A nanobody against a Bacteroidia acyl carrier protein

A tyrosine is the only aromatic residue in this site on a Bacteroidia acyl carrier protein. It sits in the C-terminal helix, between a pair of glutamates and a glycine, with the N-terminus and a short loop nearby. The binder is a 119-residue nanobody. All structures and outcomes here are computed, and none has been tested at the bench.

Target: MITLNEFVAKFASEFDETPVEKFTPSTVYKELDEWGSLTALSIISMIDEEFDKFLTGADLRSVSTIEELYGLIQTK

Starting nanobody: QVQLVESGGGLVQAGGSLRLSCGASGTISNIFSRGWYRQASGKQRELVASIYDEGDIDYADSVKGRFTISRDNAKNTVYLQMNSLKPEDTAVYYCKAMQPSGRSLLIYWGQGTQVTVSS

This is the structural model for those sequences.
């Protein structure tokens, strides 16, 4: 299983216009300007690919930060 | 149900040290992470240090080499040793814990403890 820091990097890679410096474990991803339905789908797809786990839009809305999302993945 | 209680905050001169403690009450098992966040006046809350279930530790760049996070699982307590304190470290420090529960993640915050570093 990849580490939190590796997950943060993979999360950041799904964004095209957001500088990598904006991504830390404490980033509130729903507040990023680029956050929207397309990036949400990209994140769901990346999580399926990396962890073999299916998350929903509701899952993404239930937490706020990247580290919280990483922890949520562990519950699935 | 978990309640987090911080202690150890206060006023200290620059260059000094403080040790924060965060105890948990209630049933606390299967904790994914425990950590410390801080919020200076007018700023966003930021991660200071976290320790994860498997022992991995993450520090903010601004505190590396000066702060050390540790835990005592028998006492359900996490500590933050803060050395070489600077006025820039002045903030309310919050304890955070994340616990998987079924298909959900439970997130707990303490009420915070003030740390003030004077010159």
């Amino acid at each position: 299983m990849i580490t939190l820091n590796e997950f943060v990097a993979k999360f950041a890679s799904e964004f095209d216009e957001t500088p990598v410096e904006k991504f830390t474990p404490s980033t509130v991803y729903k507040e990023l300007d680029e956050w929207g339905s397309l990036t949400a789908l990209s994140i769901i797809s990346m999580i399926d690919e990396e962890f073999d786990k299916f998350l929903t839009g509701a899952d993404l809305r239930s937490v706020s930060t990247i580290e919280e999302l990483y922890g949520l993945i562990q519950t699935k | 149900q978990v309640q987090l209680v911080e202690s150890g905050g206060g006023l200290v001169q620059a260059g000094g040290s403080l040790r924060l403690s965060c105890g948990a009450s209630g049933t606390i098992s299967n904790i994914f992470s425990r950590g410390w966040y801080r919020q200076a006046s007018g700023k966003q809350r930021e991660l200071v240090a976290s320790i994860y279930d498997e022992g991995d530790i993450d520090y903010a760049d601004s505190v590396k080499g000066r702060f050390t996070i540790s835990r005592d699982n028998a006492k359900n307590t996490v500590y933050l040793q803060m050395n070489s304190l600077k006025p820039e470290d002045t903030a309310v420090y919050y304890c955070k814990a994340m616990q998987p529960s079924g298909r959900s993640l439970l997130i707990y915050w303490g009420q915070g403890t003030q740390v003030t570093v004077s010159s």

Numbering is sequential along each chain and follows no antibody scheme. Each variant is built on and compared with the reference, the best design so far. At first that is the starting nanobody, which cannot be placed reliably on the target.

1. With G102->Y and R103->K in CDR3, predicted binding goes down. The changes put a bulky ring in place of a flexible glycine and exchange one positive side chain for another. Neither design docks convincingly, so there are no contacts to explain the drop.

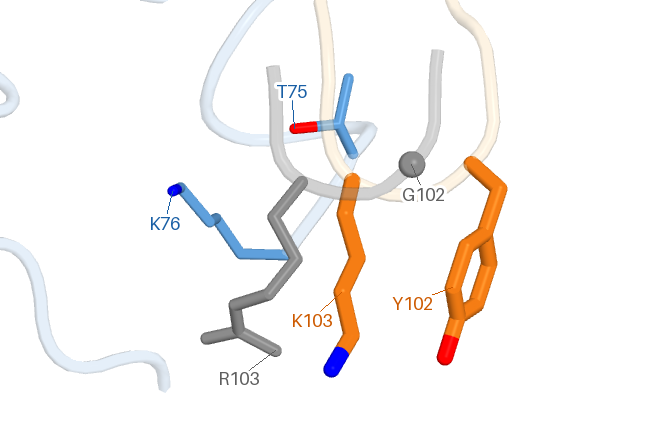
G102->Y and R103->K near target T75 and K76, with old side chains in gray, new ones in orange and target residues in blue, as in every close-up. Each close-up shows one of several predicted models, with close polar atoms joined by dashes; a bond that most other predictions lack is treated as absent in the text.

2. In the variant with Y52->F and D58->E, both in CDR2, predicted recognition of the target is about the same. These are conservative changes, removing a hydroxyl and lengthening an acid, and the nanobody still has no dependable position. The starting design remains the reference.

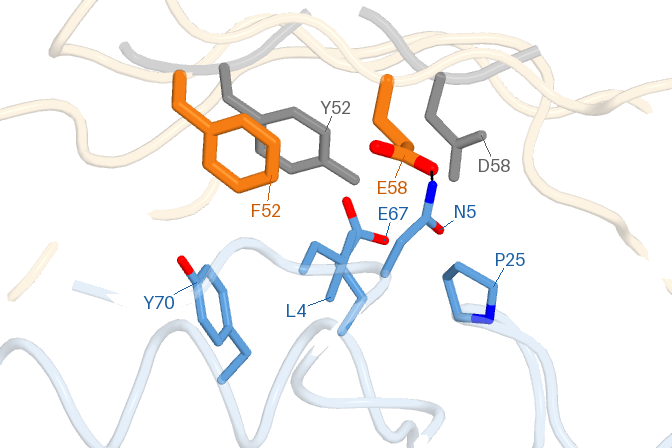
Y52->F and D58->E with target L4, N5, P25, E67 and Y70.

3. For predicted binding, N30->G in CDR1 with D58->Y in CDR2 is hugely beneficial. A defined complex appears, with Y58 lying against target L4, N5 and P25, while G30 makes no lasting contact. A broad ring plausibly suits the leucine and proline better than a small charged group does, although the glycine could help by reshaping CDR1. This variant becomes the reference.

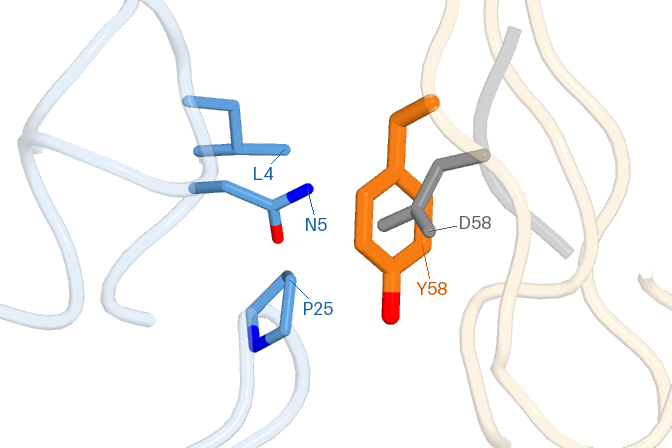
D58->Y beside target L4, N5 and P25.

4. G102->V with R103->E has little effect on modelled target engagement. R103 makes backbone hydrogen bonds to target T75 and K76, whereas E103 forms a salt bridge with K76. V102 loses the glycine's faint touch on target T75. Elsewhere, binder D56 gains a hydrogen bond to target T3, while binder F32 leaves target M1 and framework L47 loses its hydrogen bond to target S26. Gains and losses seem to cancel, and neither change is kept.

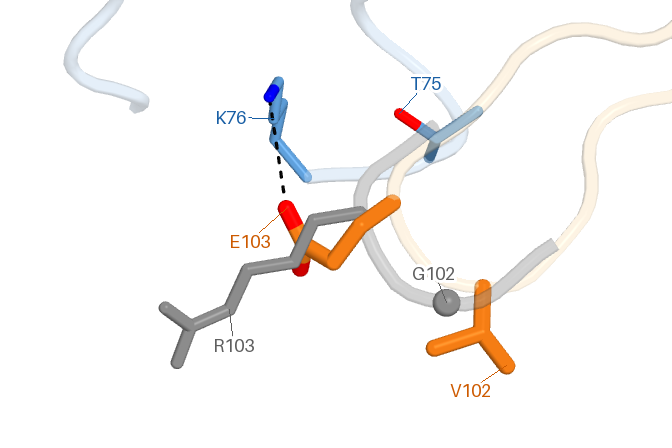
G102->V and R103->E near target T75 and K76.

5. For S33->D in CDR1 with Y58->Q, the predicted binding outlook is strongly negative. The complex no longer holds a defined arrangement. Glutamine gives up the ring that covers target L4, N5 and P25, and the aspartate puts a negative charge where S33 brushes target E67. Lost packing, charge repulsion or both could be responsible.

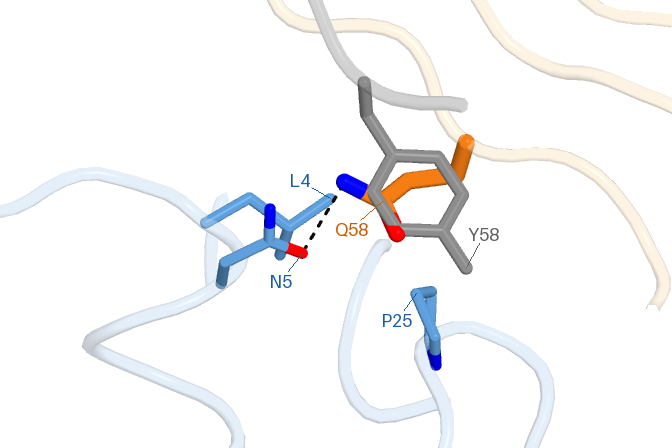
Y58->Q with target L4, N5 and P25.

6. D56->L in CDR2 and R103->S leave the nanobody a stronger binder in the prediction. D56 only grazes target T3, while L56 lightly touches M1, I2, T3 and Y70, a fairly nonpolar corner of the target. S103 keeps the backbone hydrogen bonds to target T75 and K76, so these do not need the arginine. Removing a positive charge near that lysine may also help, but the two contributions cannot be separated. Both changes enter the reference.

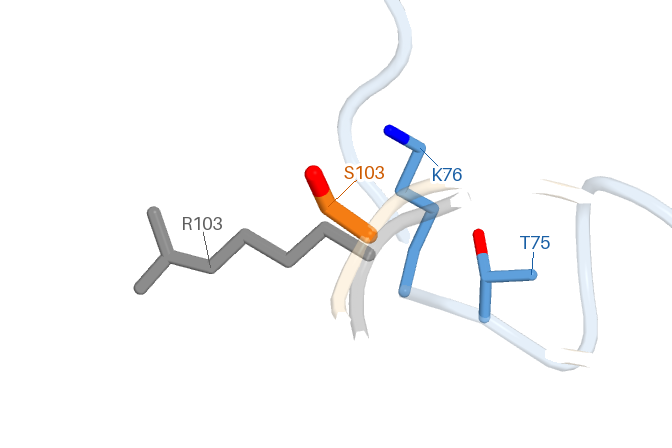
R103->S beside target T75 and K76.

7. With E54->Y in CDR2 and S103->N, expected binding falls. Y54 rests on target M1 as the glutamate does, and N103 retains the backbone bonds to target T75 and K76. Binder L56 settles onto target T3, but binder Y52 comes away from target L4. So small a rearrangement does not clearly account for the decline.

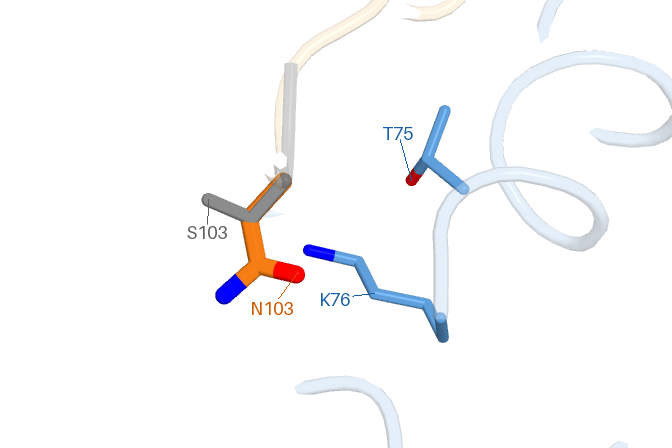
S103->N beside target T75 and K76.

8. In the variant carrying F32->T in CDR1, E54->P and Y58->F in CDR2, and I107->K in CDR3, predicted recognition is far poorer. F58 preserves the tyrosine's contacts, and K107 even adds a salt bridge to target E68. However, T32 loses the phenylalanine's packing against target Y70, G71 and Q74, and P54 leaves target M1. Binder K96 and L105 also stop packing against target E68, and binder S103 loses its bond to target T75. The new ion pair apparently cannot make up for such widespread losses.

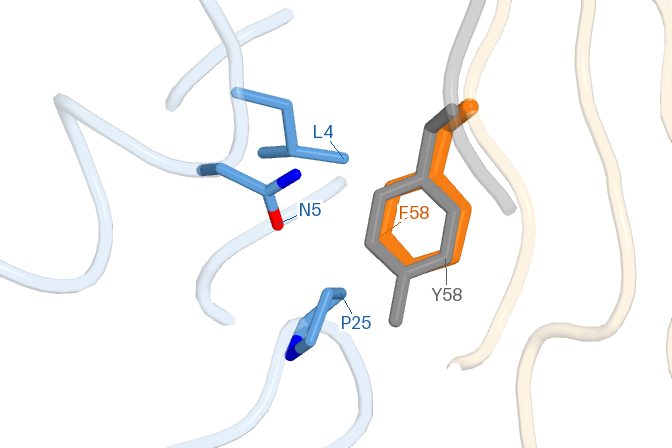
Y58->F against target L4, N5 and P25.

9. For modelled binding, the combination of I28->T, R34->V, Y52->W and E54->S is beneficial. Positions 28 and 34, in CDR1, stay clear of the target, and S54 gives up the contact with target M1. Y52 lies against target L4, E67 and Y70 and hydrogen-bonds to E67. W52 forgoes that bond and L4, spreading along the helix over E67, Y70, G71 and Q74, while binder F32 shifts from target Y70 and Q74 toward T75. A glycine leaves room on a helix face for a large flat ring, so tryptophan is the likeliest contributor, though it is not tested alone. All four changes are carried forward.

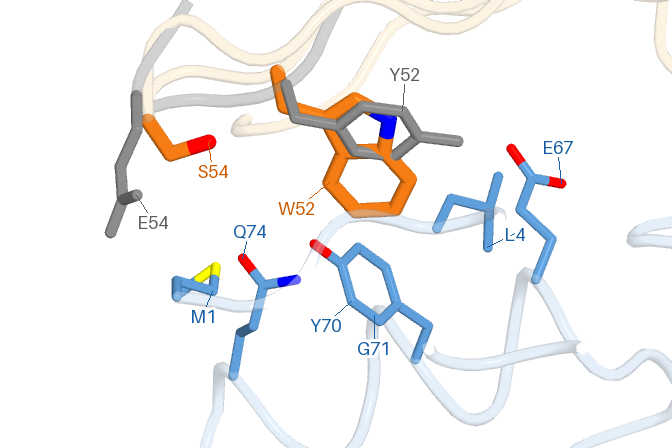
Y52->W and E54->S with target M1, L4, E67, Y70, G71 and Q74.

10. The effect of S54->G and S104->G on predicted engagement is negligible. Position 54 is off the target either way, and position 104, in CDR3, just skims target L72 and T75 with or without its side chain. Neither serine appears to contribute much, and the reference stands.

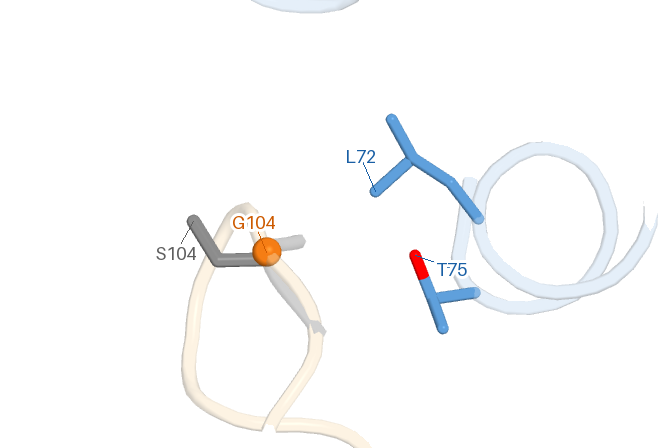
S104->G near target L72 and T75.

11. With S54->R, L56->P, S103->G and L105->A, the computed outlook for binding is negative. R54 only brushes target M1 and Q74, P56 keeps the contact with target T3, and G103 retains the backbone bonds. The clearest loss is in CDR3, where L105 fits against target E68, G71 and L72 but alanine only just reaches L72 and T75. Binder Y37 and M98 also lose packing against target E67, with M98 moving to G71. Reduced hydrophobic cover of the helix is a reasonable explanation.

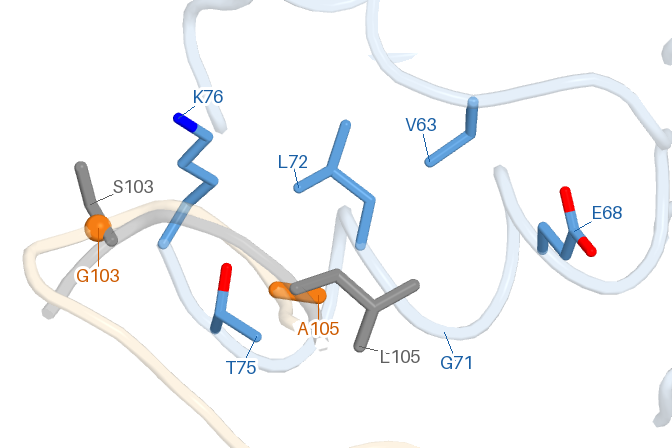
S103->G and L105->A with target V63, E68, G71, L72, T75 and K76.

12. S104->H and L105->R leave a much weaker predicted binder. No reliable complex forms. Arginine might seem a good partner for target E68, but the leucine it replaces also covers G71 and L72, where a charge would be hard to bury. The larger histidine may add crowding near target L72 and T75.

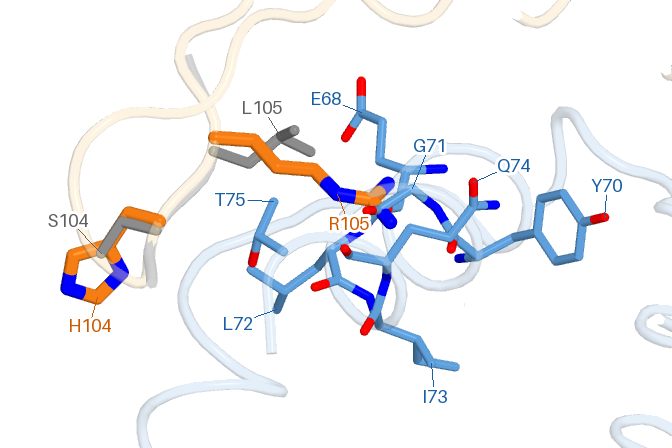
S104->H and L105->R, laid onto the reference's pose, along the target stretch from E68 to T75.

13. With F32->W, L56->Y, Y58->G and P100->G, predicted binding drops steeply. The nanobody's placement becomes uncertain. Glycines remove the ring over target L4, N5 and P25 and the CDR3 proline that meets target T75, while larger rings must fit at 32 and 56. Losing Y58 is a natural suspect, but all four changes disturb existing contacts.

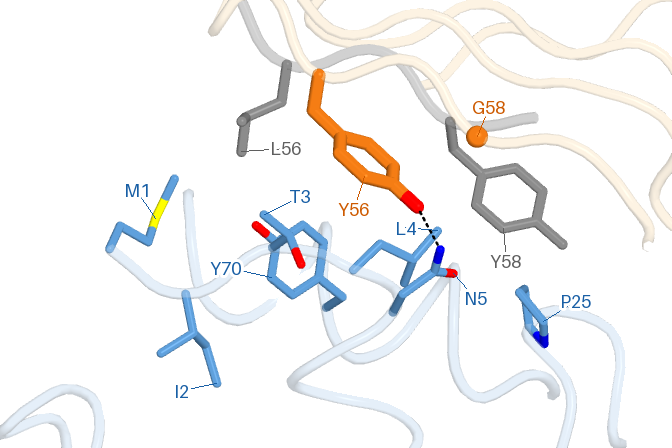
L56->Y and Y58->G with target M1, I2, T3, L4, N5, P25 and Y70.

14. In the F32->I, L56->E variant, modelled recognition is essentially intact. I32 keeps the contact with target G71 but lets go of T75. E56 still lies against target T3, and now also meets Y70 and hydrogen-bonds to it and to the backbone of L4. Position 56 thus accommodates a polar side chain, whose new bonds may offset the smaller residue at 32. The reference is unchanged.

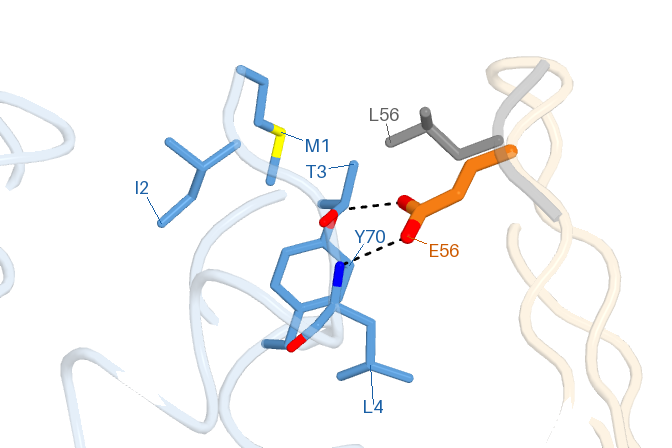
L56->E among target M1, I2, T3, L4 and Y70.

15. For expected binding, S103->T with L105->N is very harmful. Again there is no trustworthy docked structure. Asparagine is close to leucine in size but polar, which suggests that the patch at target E68, G71 and L72 needs hydrophobic character as well as bulk. The branched threonine could also strain the backbone that bonds to target T75 and K76.

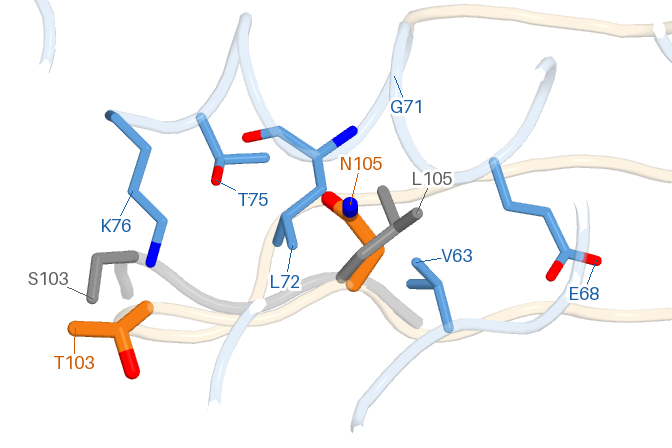
S103->T and L105->N, laid onto the reference's pose, with target V63, E68, G71, L72, T75 and K76.

16. M98->L and P100->A, both in CDR3, improve predicted engagement. M98 lies against target E67 and E68, whereas L98 only grazes E67 and G71, and A100 touches target T75 more lightly than the proline. Binder F32 regains target Q74, while framework Y37 loses packing against target E67. These mostly lighter contacts do not explain the gain, though the loop may simply sit more comfortably. This variant is the new reference.

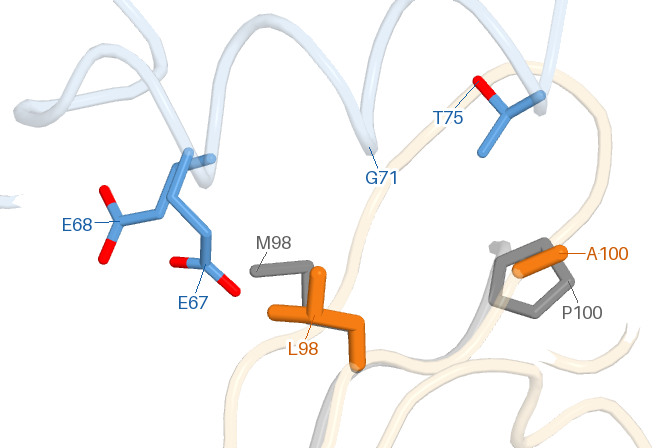
M98->L and P100->A with target E67, E68, G71 and T75.

17. The predicted binding outlook for Y58->I with S103->G is much worse. G103 keeps the backbone bonds to target T75 and K76, but I58 reaches only target L4, leaving N5 and P25 uncovered. Binder F32 also slips off target Q74. Hydrophobicity alone seems insufficient at 58 without the reach of a ring, although a more flexible CDR3 may share the blame.

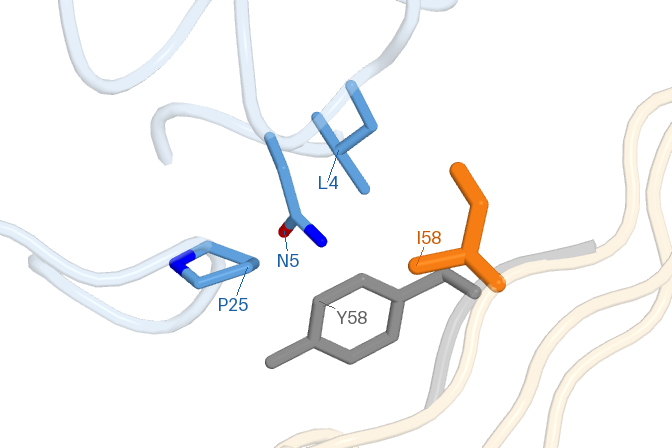
Y58->I with target L4, N5 and P25.

18. Y58->D and S104->L leave the nanobody a far weaker binder by prediction. D58 stays against target L4 and N5 and hydrogen-bonds to their backbone, but loses P25, while L104 only skims target T75. Binder Y59 gains a backbone bond to target N5 and binder L105 reaches target T75, yet binder L47 and W52 both lose target E67. The added hydrogen bonds seem a poor trade for the lost packing.

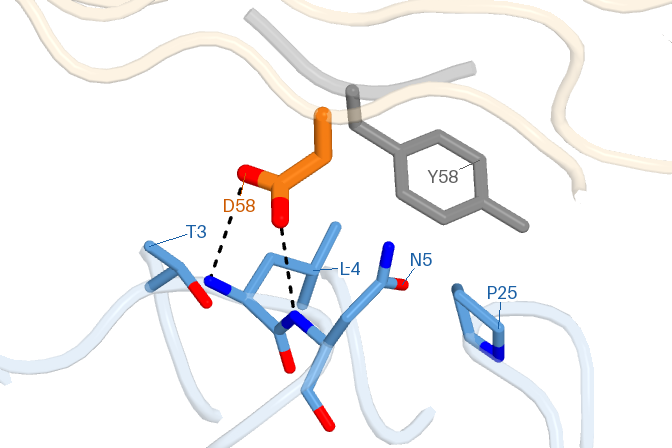
Y58->D with target T3, L4, N5 and P25.

The best design is variant 16, which has a confidently modelled interface and is predicted to bind far better than the start. It carries I28->T, N30->G, R34->V, Y52->W, E54->S, D56->L, D58->Y, M98->L, P100->A and R103->S.

Final nanobody: QVQLVESGGGLVQAGGSLRLSCGASGTTSGIFSVGWYRQASGKQRELVASIWDSGLIYYADSVKGRFTISRDNAKNTVYLQMNSLKPEDTAVYYCKALQASGSSLLIYWGQGTQVTVSS

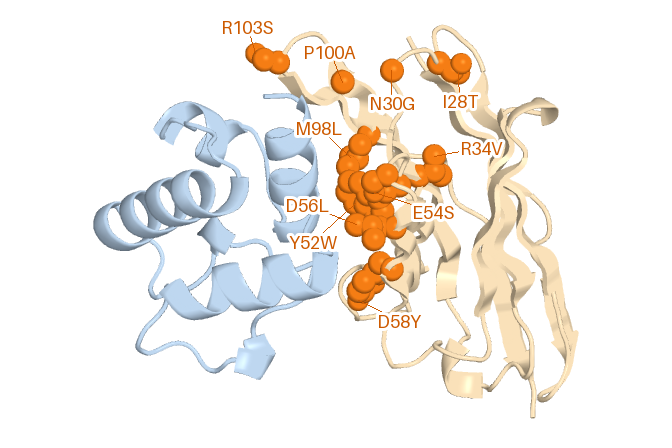
The whole final complex, with the target in pale blue, the binder in pale orange and side chains that differ from the start as orange spheres.

The predictions favor a binder that covers two neighboring surfaces of this target. The patch of L4, N5 and P25 prefers an aromatic ring at binder position 58, with tyrosine the best supported. The C-terminal helix prefers broad, largely nonpolar side chains around its G71: binder W52 across target E67, Y70, G71 and Q74, binder F32 over G71, Q74 and T75, and binder L105 against E68, G71 and L72.

Other residues complete the modelled interface. Binder K96 forms salt bridges with target E67 and E68, Y37 hydrogen-bonds to E67, and I107 rests on E68. Framework L47 lies against target P25 and E67 and makes a backbone bond to S26. Position 103 makes backbone bonds to target T75 and K76 with several different side chains, and serine is the one retained. Position 56, by target T3, can take leucine or glutamate, and 54 and 104 can stay small.

The predictions argue against removing the ring at 58, making 105 small, polar or charged, and giving up packing for an extra salt bridge or hydrogen bond. Because every change comes with at least one other, these preferences are inferences, firmest where the pattern repeats, at 58 and 105.